Engineer: The surface this binder covers is helical, with a hydrophobic patch, several glycines and many charged side chains. It belongs to a DUF2383 domain-containing protein from Pirellulaceae.

The target sequence is: MTTSTNDLLNRLQILLERSLPMYLSYAPPHTLKSQSGVLSVLSQMVEDQKRAVDRISLLIAENGGVVDHGEFPITFTSLHDLSAEYLVKMTIERQKRTITAIEKIADQLTFAPFAQGLAREVIGEAKGHLENLEELERDLAATPA

The starting design, a 90-residue minibinder, is: MLRKIARIIAELYKEVLDENPGLSYGKRFNEVKKRFKERLKEEGIELPEEKAGVFAALAFDILQRMKEKGKLEVNEETIEKLLKIFRRGN

Predicted complex (target, then binder):
Amino acid sequence: MTTSTNDLLNRLQILLERSLPMYLSYAPPHTLKSQSGVLSVLSQMVEDQKRAVDRISLLIAENGGVVDHGEFPITFTSLHDLSAEYLVKMTIERQKRTITAIEKIADQLTFAPFAQGLAREVIGEAKGHLENLEELERDLAATPA
Amino acid sequence: MLRKIARIIAELYKEVLDENPGLSYGKRFNEVKKRFKERLKEEGIELPEEKAGVFAALAFDILQRMKEKGKLEVNEETIEKLLKIFRRGN
């Protein structure tokens, strides 16, 4: 069975659109409201990811495909009582899994070089986001509220 | 034009690597991509931004793999390898 380029691109954009940073921007827990540093890092991730999703959606449409934005995991609805430190840790662990998933998608795009390049660009940005999250986690540990 | 683009990205990759060998994968990629887009403007090369990012990512993937294997050299063989990928994606 051959997975189509558009199927892989839809998987890619769902990984970004329905990621934890996007959810936390959509429905921010009260525990984050006083955490301007956390909110700033998440906002930059969200801005980059929205731009990537727009580019991926456009490519799917240009290829004659149907764009599928998916839905947030239902488990995200239980996060609003968690501490900022715990949310950042959870975001880091999920980002690592997301990067692995995108790498697998990119590896399957060998015969669609432009789509593969776009997936590789997303990987590069996601790894930068991961490092920013890890720096944030260290900063939170160094300056407890 | 593609050969010039490949040479620019490869030179920028080496430059960023030499300036900060300990830079993370993601930060190195973002810096190379940023400098590539700036260089395109400086040299008046017309390339849509979405293609510029894609070319930067395709080249970066190859160059980073070469660096990880201890085989990174910015020479004509490397440029031809990048060209092959660019031509398929163009």

Analyst: Every structure and binding effect here is a model prediction, not an experimental finding. The binder's second and third helices cover most of the site, which runs from the target's Pro113 to Glu135 and includes its Arg55. Each mutant is compared with the parent, the best binder so far.

Engineer: If a mutant with Phe29 to Tyr and Glu50 to Asp were built, would it beat the parent?

Analyst: Probably not; it is predicted to fall far short. In the parent, Phe29 rests on the target's Glu121 and Gly124, and Glu50 makes a backbone hydrogen bond with the target's Arg55. The mutant has no reliable pose, so neither the added hydroxyl nor the shorter acid can be singled out.

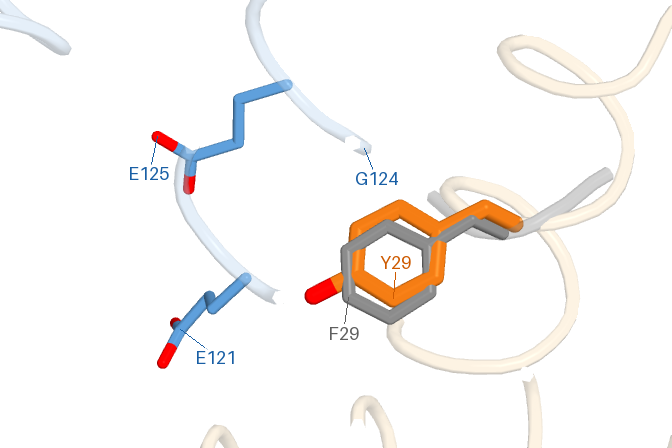
Phe29 to Tyr near the target's Glu121, Gly124 and Glu125, with the old side chain gray, the new one orange and target residues blue. Dashes in these pictures mark polar contacts in a single prediction; a bond that most other predictions lack is treated as absent in the text.

Engineer: With Tyr25 to Met and Arg88 to Lys, is binding tightened or loosened?

Analyst: Greatly loosened, by the look of the prediction. Tyr25 lies against the target's Lys127, and Arg88, in the binder's fourth helix, against the target's Pro113. Both edits replace a flat group with a flexible chain, but no dependable pose emerges to show which matters.

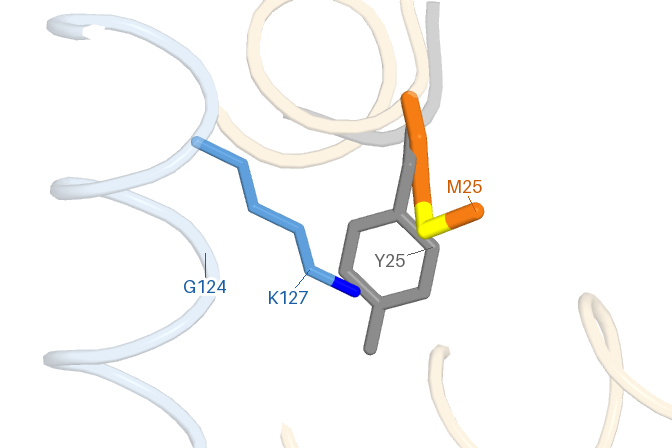
Tyr25 to Met beside the target's Gly124 and Lys127.

Engineer: Is the effect of Lys51 to Ala on affinity positive, negative or null?

Analyst: Null, as modelled. Either residue only grazes the target's Phe114 from the binder's third helix, so the long, charged side chain seems to add little.

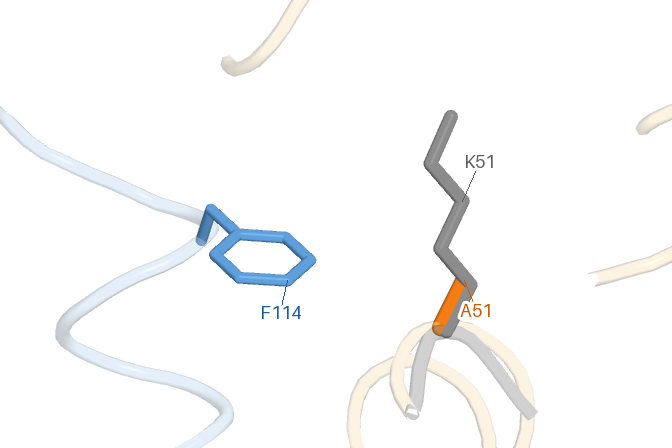
Lys51 to Ala near the target's Phe114.

Engineer: Would Phe29 to Tyr together with Ala57 to Gly outdo the parent?

Analyst: Probably not; the prediction is far worse. Tyr29 keeps the contacts with the target's Glu121 and Gly124. Ala57 sits snugly on the target's Arg120 and Glu121, whereas glycine only brushes them and Gly117. Losing the methyl may cost packing and helix stability, though the tyrosine could also be responsible.

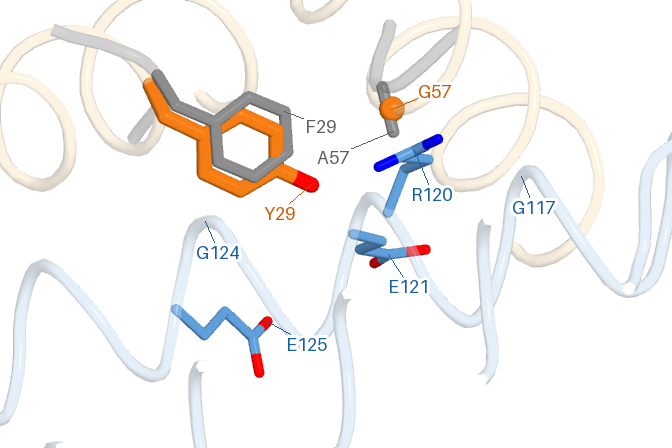
Phe29 to Tyr and Ala57 to Gly opposite the target's Gly117, Arg120, Glu121, Gly124 and Glu125.

Engineer: Does Gly26 to Ile tighten or loosen binding?

Analyst: It is expected to loosen it sharply. Gly26, in the binder's second helix, skims the target's Gly124, Lys127 and Gly128. Glycines let helices approach closely, so a branched side chain probably has no room, and the mutant finds no convincing pose.

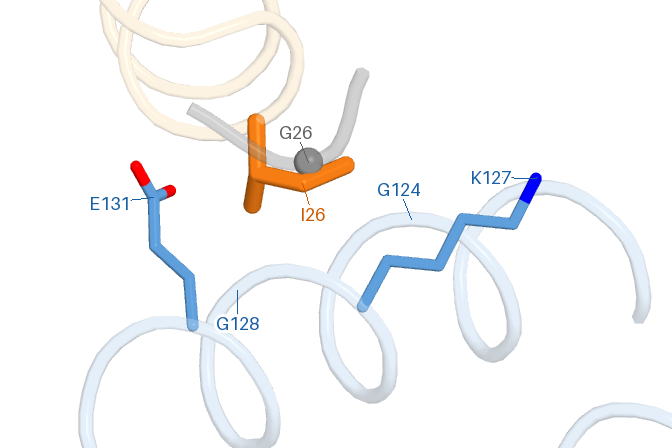
Gly26 to Ile facing the target's Gly124, Lys127, Gly128 and Glu131.

Engineer: Is Tyr25 to Pro positive, negative or null for affinity?

Analyst: Strongly negative, in the prediction. The parent's contact with the target's Lys127 gives way to an uncertain pose. Proline constrains the backbone and lacks an amide hydrogen, either of which might matter at the start of the second helix.

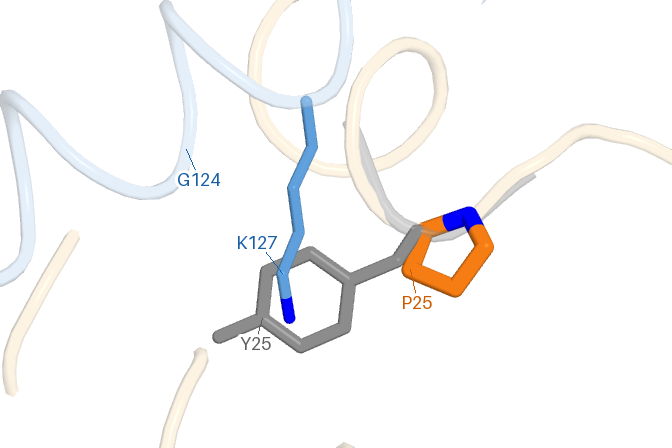
Tyr25 to Pro beside the target's Gly124 and Lys127.

Engineer: Suppose Glu50 to Asp and Leu58 to Ile were combined. Would that beat the parent?

Analyst: Most likely, yes; predicted binding improves, and this becomes the parent. Asp50 keeps the backbone hydrogen bond with the target's Arg55, and Ile58 covers the target's Gly117 as leucine does. These unchanged contacts don't explain the gain or assign it to either edit. Asp50 is tolerated here, which casts suspicion on Tyr29 in the first mutant.

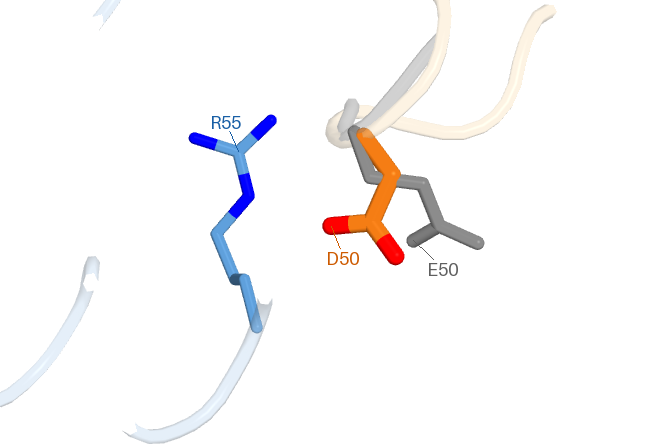
Glu50 to Asp next to the target's Arg55.

Engineer: With Gly26 to Thr and Ala57 to Lys, is binding tighter or looser?

Analyst: Much looser, the prediction suggests, with no trustworthy pose. Gly26 lies close to the target's Gly124 and Gly128, and Ala57 against its Arg120 and Glu121. Both edits add bulk where the helices meet, and either could push them apart.

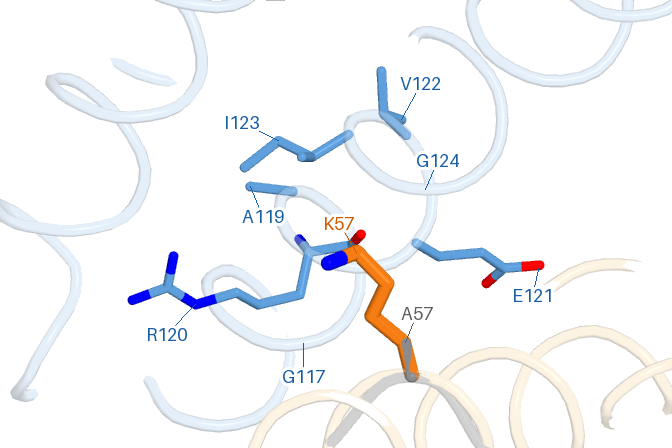
Ala57 to Lys, laid onto the parent's pose, with the target's Gly117 and Ala119 through Gly124.

Engineer: What about Ala57 to Arg alone: positive, negative or null?

Analyst: Negative, by a wide predicted margin. Arginine could in principle pair with the target's Glu121, but the mutant has no settled pose. The space that holds a methyl is probably too small, and the target's Arg120 adds a like charge nearby.

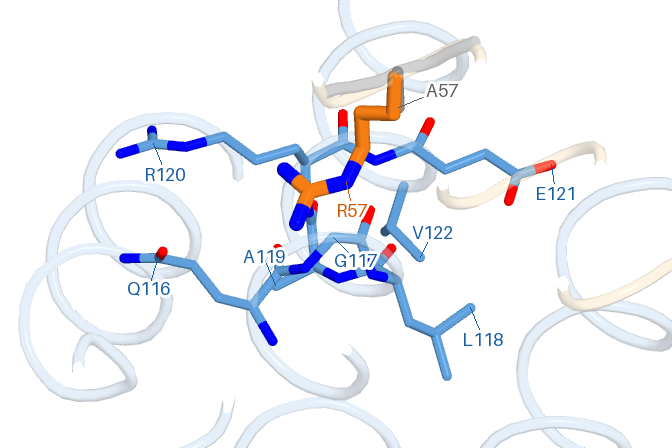
Ala57 to Arg, laid onto the parent's pose, with the target's Gln116 through Val122.

Engineer: If Arg65 to Ile were built, would it bind better than the parent?

Analyst: Probably not; it is predicted to fall short. Arg65, in the third helix, sits near the like charge of the target's Arg120, while isoleucine makes no lasting target contact. Removing repulsion sounds helpful, so the contacts don't explain this loss. An exposed, branched hydrophobe may suit the binder's helix poorly.

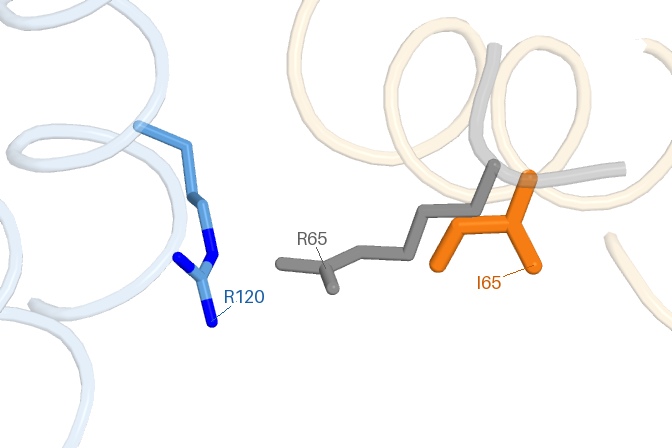
Arg65 to Ile near the target's Arg120.

Engineer: Is binding tightened or loosened by Gly53 to Lys?

Analyst: Loosened a great deal, as modelled. Gly53, also in the third helix, lightly touches the target's Glu121, and the lysine mutant cannot be placed with confidence. Crowding probably outweighs any attraction between the charges.

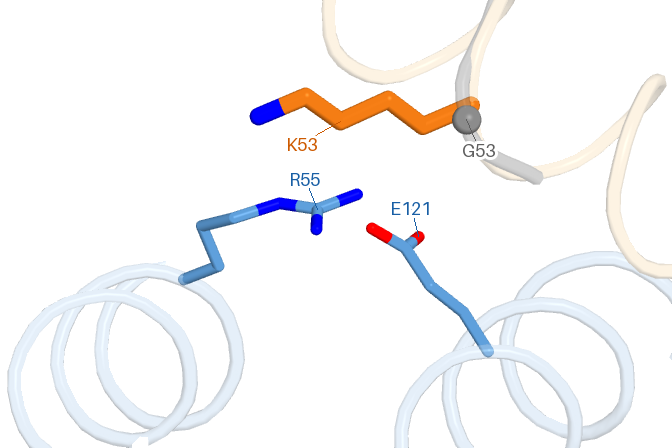
Gly53 to Lys near the target's Arg55 and Glu121.

Engineer: Do Gly53 to Leu and Asp61 to Ala have a positive, negative or null effect?

Analyst: A large negative one is predicted. Leu53 only grazes the target's Arg55 and Glu121, and Ala61 gives up most of the aspartate's packing on the target's Arg120. The binder's Val54 also loses a backbone hydrogen bond with Glu121. That fits crowding at position 53, but the two edits can't be separated.

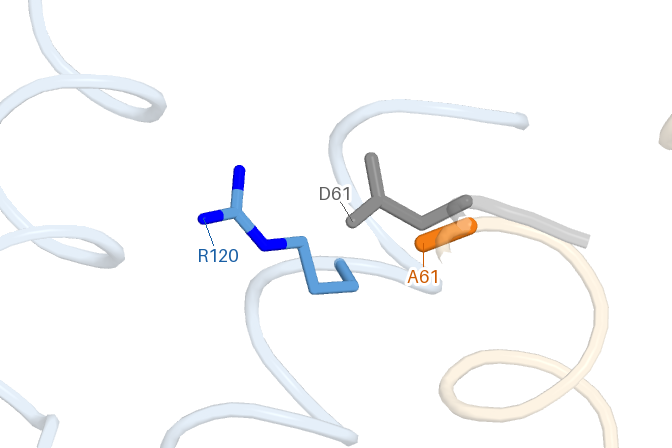
Asp61 to Ala beside the target's Arg120.

Engineer: Would a mutant with Asp61 to His beat the parent?

Analyst: Most likely, yes; it is predicted to bind better and becomes the parent. Histidine still lies against the target's Arg120, and the binder's Arg65 is no longer close to that like charge. An imidazole can stack on arginine or accept its hydrogen bond, which may explain why this position needs no acid.

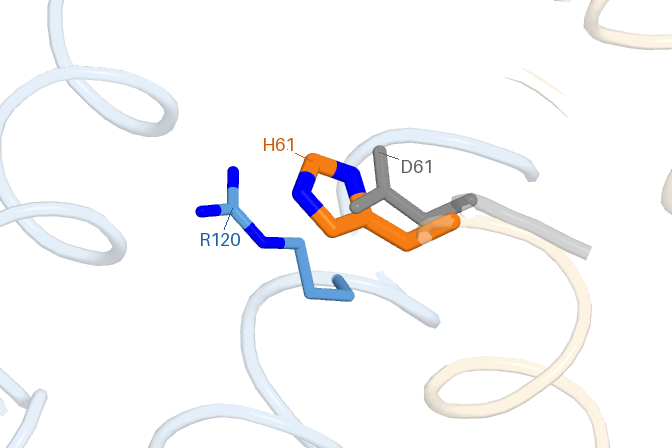
Asp61 to His beside the target's Arg120.

Engineer: With Gly26 to Ser and Arg88 to Thr, does binding tighten or loosen?

Analyst: It loosens severely in the prediction, leaving no reliable pose. Gly26 skims the target's Gly124, Lys127, Gly128 and Glu131, and even serine may be too large there. But threonine may also fail to reach the target's Pro113 as Arg88 does, so the cause stays open.

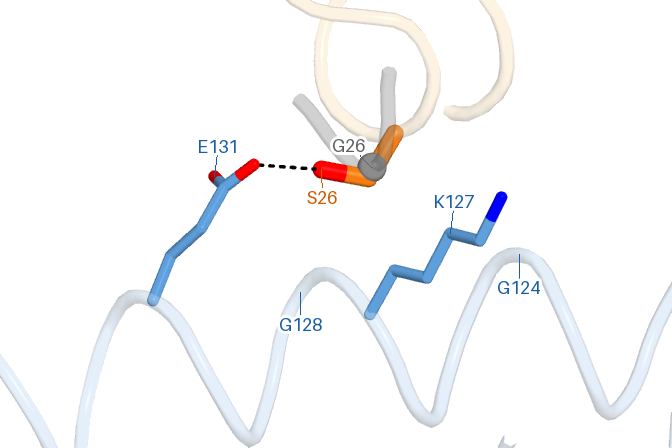
Gly26 to Ser facing the target's Gly124, Lys127, Gly128 and Glu131.

Engineer: Is the effect of Ser24 to Pro positive, negative or null?

Analyst: Strongly positive, as computed, and this is the new parent. Ser24, in the loop before the second helix, hydrogen-bonds to the target's Glu131. Proline packs against that glutamate instead, while the binder's Tyr25 and Lys27 gain backbone hydrogen bonds to it. A helix's first turn has free amide groups, and proline may hold them in position for the carboxylate.

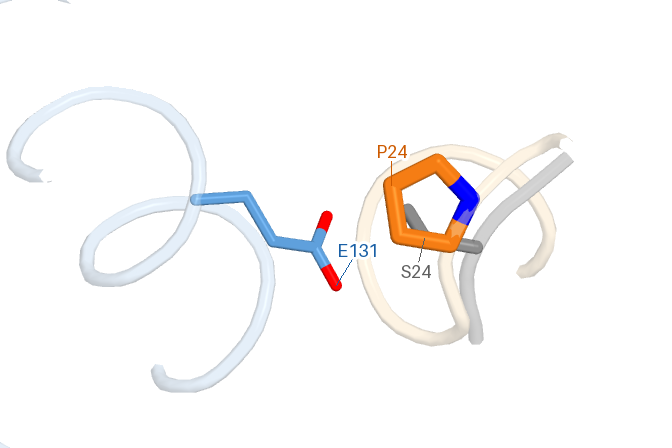
Ser24 to Pro next to the target's Glu131.

Engineer: If Tyr25 to Phe were built, would it outdo the parent?

Analyst: Probably not; they are predicted to be even. Phenylalanine keeps the packing on the target's Lys127 and the backbone bond to its Glu131, so the hydroxyl seems dispensable. The binder's His61 gains a hydrogen bond to the backbone of the target's Arg120 and a contact with its Ile123, to no evident benefit.

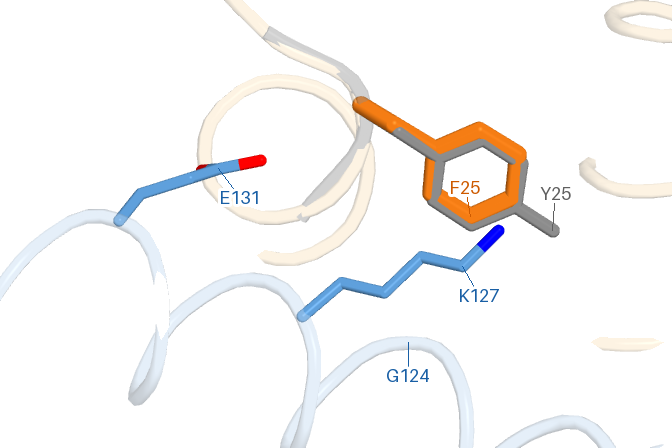
Tyr25 to Phe with the target's Gly124, Lys127 and Glu131.

Engineer: With Tyr25 to Leu and Asn30 to Gln, is binding tightened or loosened?

Analyst: Seemingly neither, going by the prediction, so the parent stays. Leu25 loses the packing on the target's Lys127 but keeps the backbone bond to Glu131. Asn30, in the second helix, only brushes the target, whereas the longer glutamine packs on and hydrogen-bonds to its Glu125, which the binder's Phe29 now contacts too. Gains and losses may cancel, or both may be small.

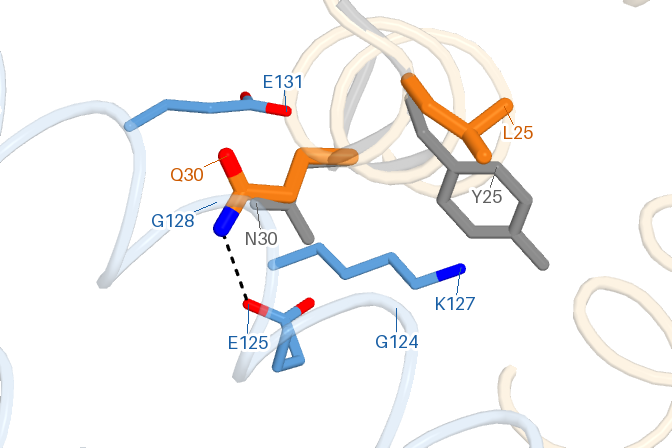
Tyr25 to Leu and Asn30 to Gln opposite the target's Gly124, Glu125, Lys127, Gly128 and Glu131.

Engineer: Which design is best overall?

Analyst: The one carrying Ser24 to Pro, Glu50 to Asp, Leu58 to Ile and Asp61 to His. It is predicted to bind far better than the starting design, with a confidently modelled interface.

Its sequence is: MLRKIARIIAELYKEVLDENPGLPYGKRFNEVKKRFKERLKEEGIELPEDKAGVFAAIAFHILQRMKEKGKLEVNEETIEKLLKIFRRGN

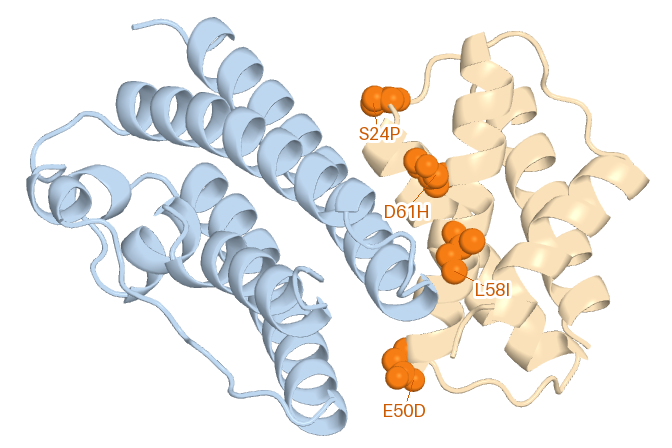
The whole final complex, with the target pale blue, the binder pale orange and the side chains that differ from the start as orange spheres.

Engineer: So what does this target want from a binder?

Analyst: The predictions favor a close fit between helices, anchored at the target's Glu131. The binder's Pro24 packs on that glutamate and the backbone of residues 25 to 27 hydrogen-bonds to it, while Lys27 pairs with the target's Glu135. Position 25 accepts tyrosine or phenylalanine, and leucine at least alongside Gln30.

In the middle, the favored design puts Phe29 on the target's Glu121 and Gly124, with Lys33 bridging its Glu121 and Glu125. The hydrophobic Val54 and Ile58 cover the target's Gly117, with Val54 also reaching Phe114 and Leu118. His61 suits the target's Arg120, Asp50 meets its Arg55, and Arg88 rests on its Pro113.

The predictions favor keeping the binder's Gly26, Gly53 and Ala57 small, even where a larger side chain could offer a complementary charge. They argue against proline at 25 and isoleucine at 65. Tyrosine at 29, glycine at 57 and replacements for Arg88 also look risky, though each appears only alongside another edit.